# Shaping a minibinder for a DUF960 domain-containing protein

The starting design is a 66-residue minibinder that lies across the strands and helices of its target, a DUF960 domain-containing protein.

Target: MFDVNQNRFVTKAVQNIIPLELQQFLWLIIDCRKAAGDRLDYFQVFELRSDHEHQFVCNTQVSPPLQLEYKFTLNSKEVINCNVWLLDNGEYTTMLLPSDY

Starting design: NLMTEEEFTERTGEPFVRYNGSLKSALRKVREILKQAVSIKNKAGKLSDDEILRQMLSMVEERLAQ

Predicted complex (target, then binder):
Amino acid sequence: MFDVNQNRFVTKAVQNIIPLELQQFLWLIIDCRKAAGDRLDYFQVFELRSDHEHQFVCNTQVSPPLQLEYKFTLNSKEVINCNVWLLDNGEYTTMLLPSDY
Amino acid sequence: NLMTEEEFTERTGEPFVRYNGSLKSALRKVREILKQAVSIKNKAGKLSDDEILRQMLSMVEERLAQ
């Protein structure tokens, strides 16, 4: 699940709204969890929230239940408030917004 | 066998683009994020916070070296 060799796509909305470095950060979270031996659900939820210059990224999945929150500093103009989803259907993986579904 | 963006759009009904995981200018920004004081809460994985950050940084460095 979420094999690094699978095709990875993003929606046009993601491309237009989420800076590529944050997209890479989200994929990196999943790649790191996989390398660490975590069990990955096919559906990964990311909640991106900001508080002034602090960026929060909360990764959750349903099965097995998991919640990991990352906090770091960005330029205050670069912080993002957005929900982002990753889906793996066995053939490819996609990054999308809930509104793209 | 890689699926084209056109094939993907036809199968899903959505206009997708391929993720650019190799763009080095963006990877350098990820590296800067990881070098600051990143905090992690409520992990369920097998690695400590320090180990997670070191592994993430290592993956970015490998991709930048390619």

The binder's first strand pairs with the target's backbone at Val10, and its second at Glu69 and Lys71. Its first helix rests by the target's Phe9 and Tyr92, while the other two cover a helical face that includes the target's Phe25, Leu28 and Cys32. All structures and outcomes here are a model's predictions, plausible but untested by experiment.

## Trial 1

Binder Val38, in the second strand, only grazes the target's Lys71 and Phe72. What does glutamate in place of Val38 do?

Result: Predicted affinity is far lower, so the start remains the working design. The model cannot place this variant reliably. Perhaps the strand needs valine's branched, nonpolar side chain.

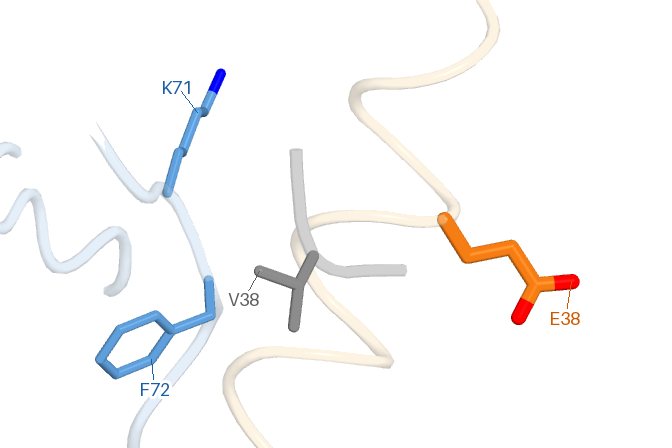
Glutamate (orange) in place of Val38 (gray), overlaid on the earlier pose, with target Lys71 and Phe72 (blue). In every panel, a dashed line is a polar contact in that particular model; a bond that most other predictions lack is treated as absent in the text.

## Trial 2

Binder Phe8, in the first helix, meets the target's Phe9, Tyr92 and Thr94. Binder Val17 pairs with target Val10 and touches Lys12 and Gln15. How do alanine in place of Phe8 and tyrosine in place of Val17 fare together?

Result: The pair is predicted to boost binding, and both mutations enter the working design. Ala8 touches only target Phe9, while Tyr17 keeps the backbone pairing and lies against target Thr11, Lys12 and Gln15. Less crowding or broader coverage could explain the gain, but neither mutation can be credited alone.

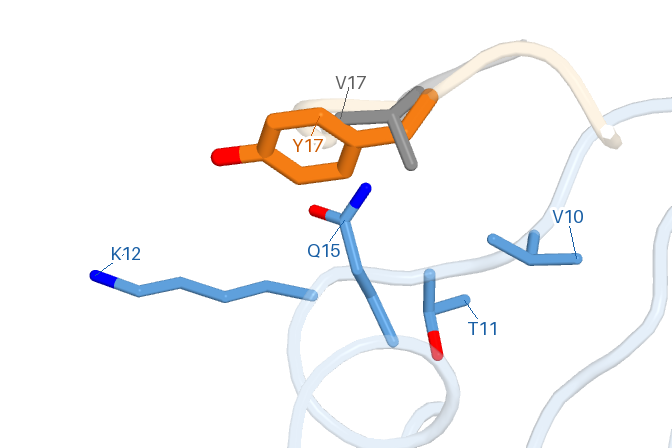
Tyrosine in place of Val17, with target Val10, Thr11, Lys12 and Gln15.

## Trial 3

Binder Glu14 sits in a loop with no lasting partner. Does leucine in place of Glu14 matter?

Result: The predicted effect is neutral, and Glu14 stays. Leucine merely brushes the target's Asp100, probably burying too little surface to count.

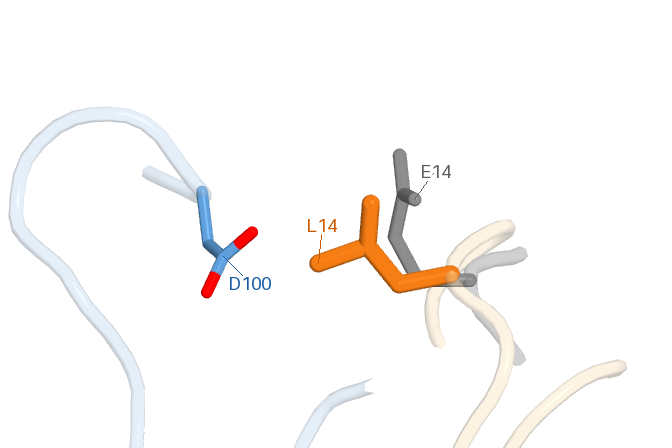
Leucine in place of Glu14, with target Asp100.

## Trial 4

In the binder's second helix, Val30 rests against the target's Glu21. What follows from phenylalanine in place of Val30?

Result: By the model, the variant is far less likely to bind, and it is dropped. No dependable arrangement emerges. A rigid ring may be too bulky where the two helices meet.

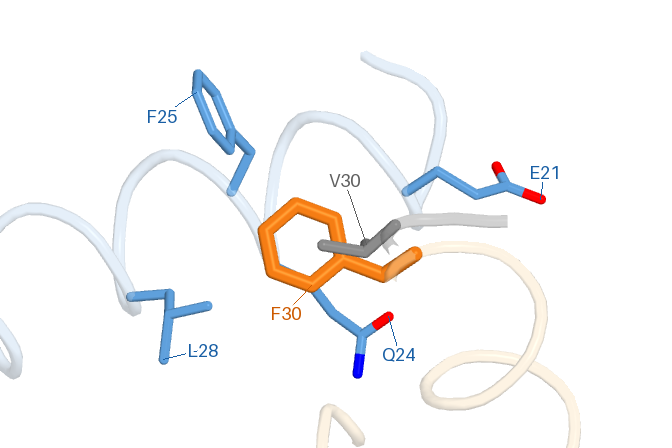
Phenylalanine in place of Val30, with target Glu21, Gln24, Phe25 and Leu28.

## Trial 5

In the binder's third helix, Ile52 touches the target's Cys32 and Tyr70, and Leu53 shares that tyrosine. What about tryptophan in place of both Ile52 and Leu53?

Result: The pair is inferior by the score and is not kept. Trp52 meets target Cys32 and Arg33, while Trp53 has no stable partner. Both lose target Tyr70, suggesting that the smaller side chains fit its ring better.

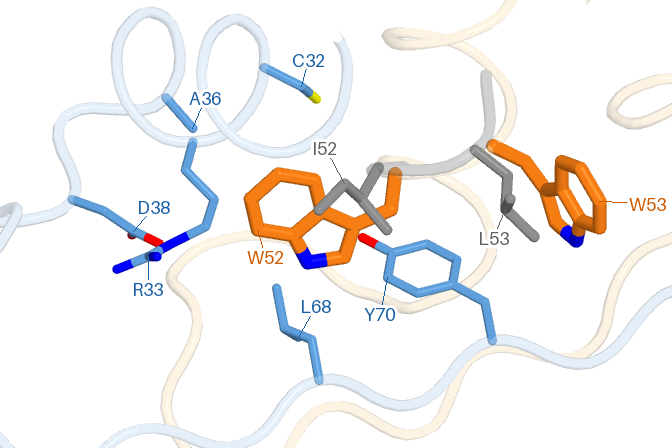
Tryptophan in place of Ile52 and Leu53, with target residues including Cys32, Arg33 and Tyr70.

## Trial 6

Binder Met3, in the opening loop, hydrogen-bonds through its backbone to the target's Asn7 and also touches its Phe9, Glu91 and Tyr92. How does tyrosine in place of Met3 compare?

Result: Predicted affinity is about the same, so methionine remains. Tyrosine holds no steady contact, which suggests that methionine's contacts contribute little.

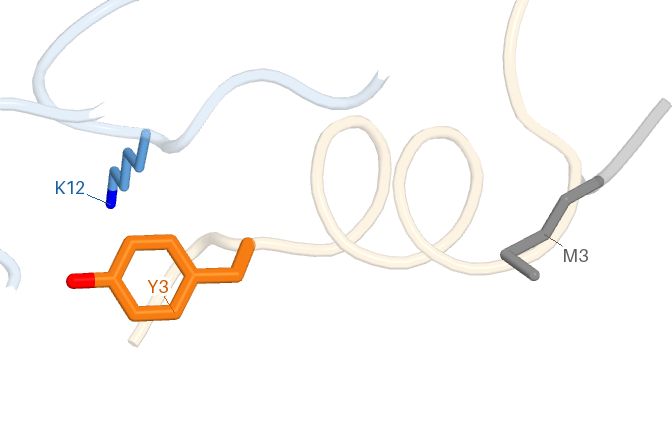
Tyrosine in place of Met3, with target Lys12 and the old binder overlaid on the new pose.

## Trial 7

Threonine is smaller and more polar than methionine. Beside those same target residues, what does threonine in place of Met3 do?

Result: The predicted effect is negligible, and the working design stands. Threonine only skims the target's Phe9, so a large side chain seems optional here.

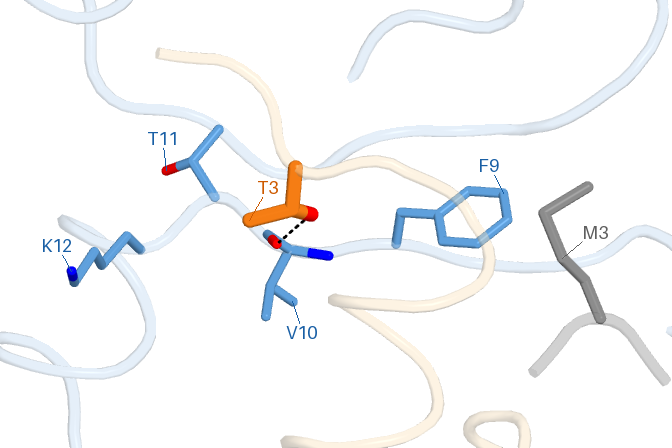
Threonine in place of Met3, with target Phe9 through Lys12 and the old binder overlaid on the new pose.

## Trial 8

Binder Tyr17 pairs with the target's Val10 and covers its Thr11, Lys12 and Gln15. Binder Lys29, in the second helix, touches target Glu21. What happens with glycine in place of Tyr17 and arginine in place of Lys29?

Result: Together they are predicted to diminish binding, and neither is kept. The binder shifts, Arg29 forms a salt bridge with target Glu21, and Gly17 loses its hold on the target. Flexible glycine probably loosens the strand, though the mutations are not tested separately.

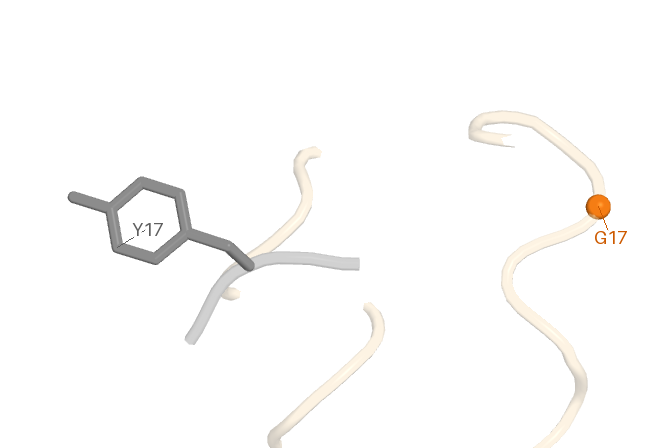
Glycine in place of Tyr17, with the old binder overlaid on the new pose.

## Trial 9

Binder Lys41, in the second strand, touches the target's Gln67 and pairs with its Glu69. Does valine in place of Lys41 change anything?

Result: The score is essentially level, and lysine stays. Valine preserves these contacts, so the backbone pairing likely matters more than the charge.

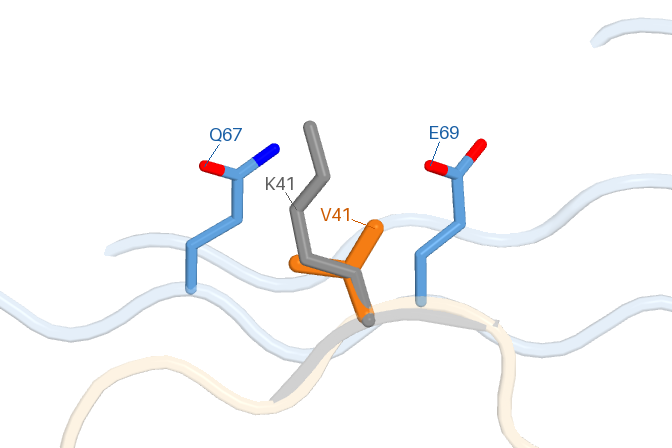
Valine in place of Lys41, with target Gln67 and Glu69.

## Trial 10

Binder Phe16, in the first strand, lies against the target's Phe9, Thr11, Tyr92 and Thr94. What comes of valine in place of Phe16?

Result: Predicted affinity is higher, and Val16 joins the working design. It touches target Phe9, Val10 and Thr11, while binder Ala8 and Arg11 now reach target Tyr92. Valine suits strands, and its smaller size may let the first helix settle closer.

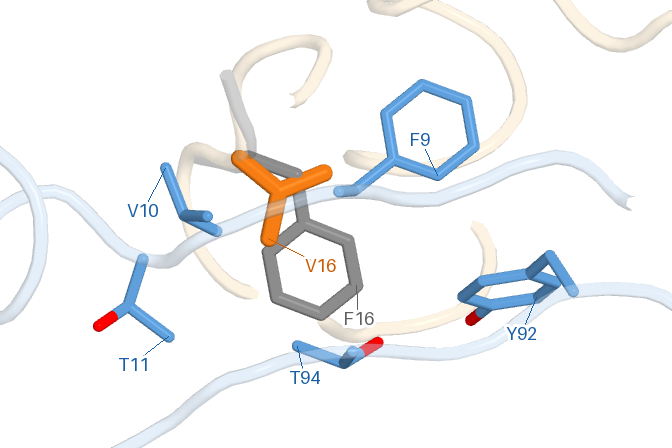
Valine in place of Phe16, with target Phe9, Val10, Thr11, Tyr92 and Thr94.

## Trial 11

Binder Gln36, ending the second helix, touches target Phe72 and hydrogen-bonds to the backbone of target Thr73. Binder Val38 now pairs with target Lys71. How do aspartate in place of Gln36 and phenylalanine in place of Val38 fare?

Result: The predicted effect is strongly negative, and both are discarded. The binder shifts, and neither new residue keeps a steady contact. Aspartate may be too short for the hydrogen bond, or the ring may disrupt the pairing.

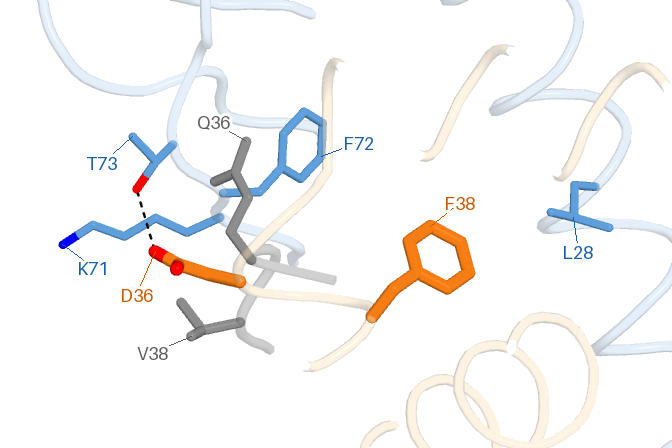
Aspartate in place of Gln36 and phenylalanine in place of Val38, with target Leu28, Lys71, Phe72 and Thr73.

## Trial 12

Binder Leu34, in the second helix, leans on the target's Phe25. What does methionine in place of Leu34 bring?

Result: By the model, binding is about as likely, and leucine is retained. Methionine reaches target Leu28 as well as Phe25, but its flexibility may offset the added contact.

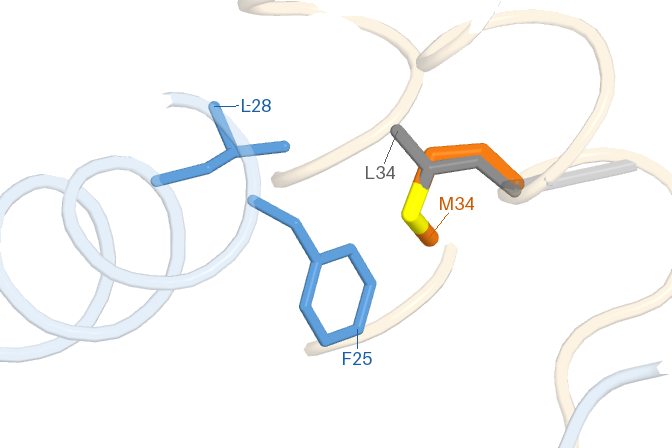
Methionine in place of Leu34, with target Phe25 and Leu28.

## Trial 13

Near the binder's tip, Leu2 lightly touches the target's Asn7. What about asparagine in place of Leu2?

Result: Predicted affinity hardly moves, so Leu2 stays. Asparagine's contact is equally faint, as might be expected at a loose chain end.

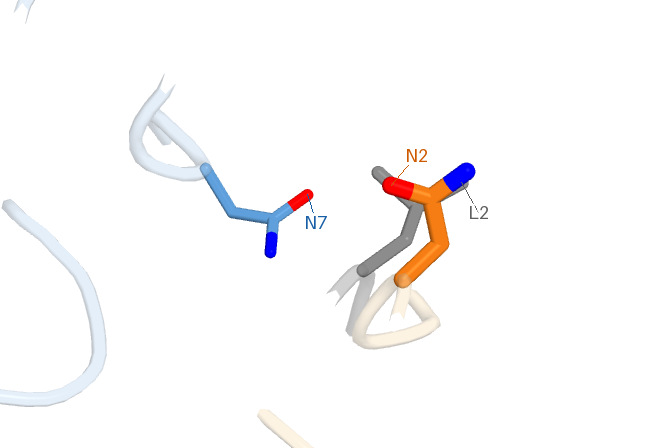
Asparagine in place of Leu2, with target Asn7.

## Trial 14

Binder Met3 now rests on the target's Phe9 and Tyr92, still hydrogen-bonding to its Asn7. What does glutamate in place of Met3 do?

Result: It is predicted to diminish binding sharply and is rejected. Glu3 keeps only target Phe9, and binder Asn1 and Ala8 lose target Asn7 and Tyr92, respectively. Since tyrosine and threonine are tolerated, albeit in an earlier working design, charge is the likely cause, perhaps through repulsion from target Glu91.

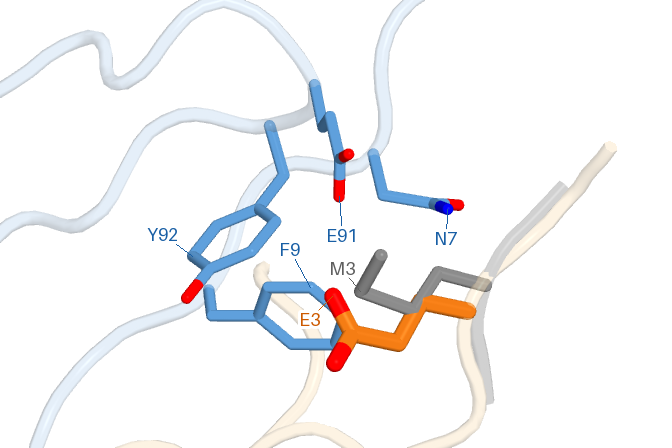
Glutamate in place of Met3, with target Asn7, Phe9, Glu91 and Tyr92.

## Trial 15

Return to binder Leu34, against the target's Phe25. How does the shorter valine in place of Leu34 compare?

Result: The two are roughly tied by the score, and leucine stays. Valine still reaches target Phe25, which apparently accepts nonpolar partners of several sizes.

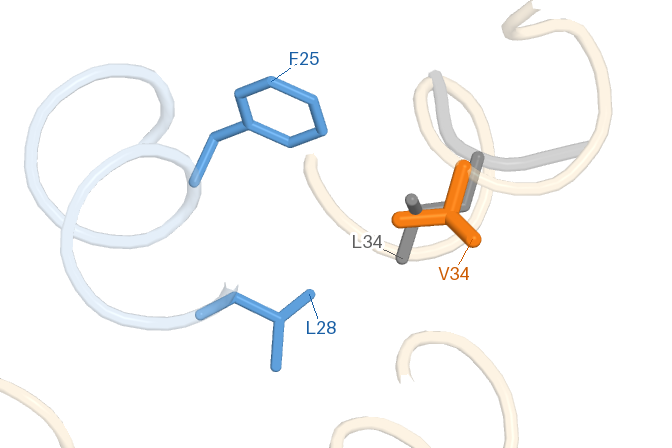
Valine in place of Leu34, with target Phe25 and Leu28.

## Trial 16

Binder Arg18, in the first strand, lies on target Phe9, and binder Ala44, in a loop, touches target Leu66. What follows from isoleucine in place of Arg18 and glycine in place of Ala44?

Result: Predicted affinity is little changed, and neither is adopted. Ile18 keeps target Phe9, plausibly standing in for arginine's nonpolar stem, while Gly44 just grazes target Pro65 and Leu66.

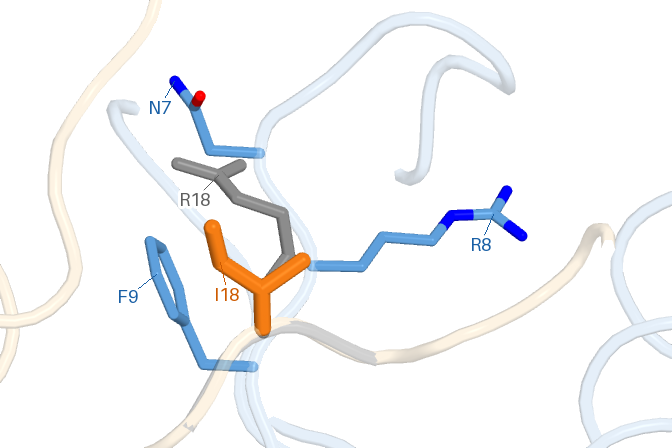
Isoleucine in place of Arg18, with target Asn7, Arg8 and Phe9.

## What this target wants

The best design comes from trial 10 and is far superior to the start by the score. It carries alanine in place of Phe8, valine in place of Phe16 and tyrosine in place of Val17, and its interface is predicted with confidence.

Final design: NLMTEEEATERTGEPVYRYNGSLKSALRKVREILKQAVSIKNKAGKLSDDEILRQMLSMVEERLAQ

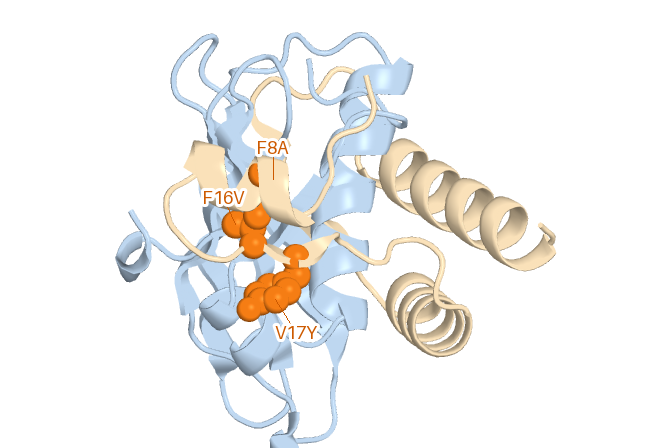
The final complex, with the target pale blue, the binder pale orange and side chains that differ from the start as orange spheres.

The predictions favor backbone pairing along both binder strands. Against the target's Phe9 to Lys12, they prefer compact valine at binder position 16, with Tyr17 and Ala8 supported only as a pair. Near the target's Lys71 to Thr73, they favor keeping binder Val38 and Gln36, although the glutamine is never tested alone.

On the binder's helices, the predictions favor small Val30 against the target's helix and aliphatic Ile52 and Leu53 against its Tyr70. Binder Tyr19, Ile33, Met56 and Met59 also pack into the modelled interface, and Arg63 forms a salt bridge with target Asp31, but none of these is varied. Binder positions 2, 14, 18, 34, 41 and 44 tolerate the mutations tried.

The predictions argue against glutamate at binder positions 3 and 38 and phenylalanine at 30. On the less certain evidence of paired mutations, they also disfavor glycine at 17, tryptophans at 52 and 53, and aspartate at 36 with phenylalanine at 38.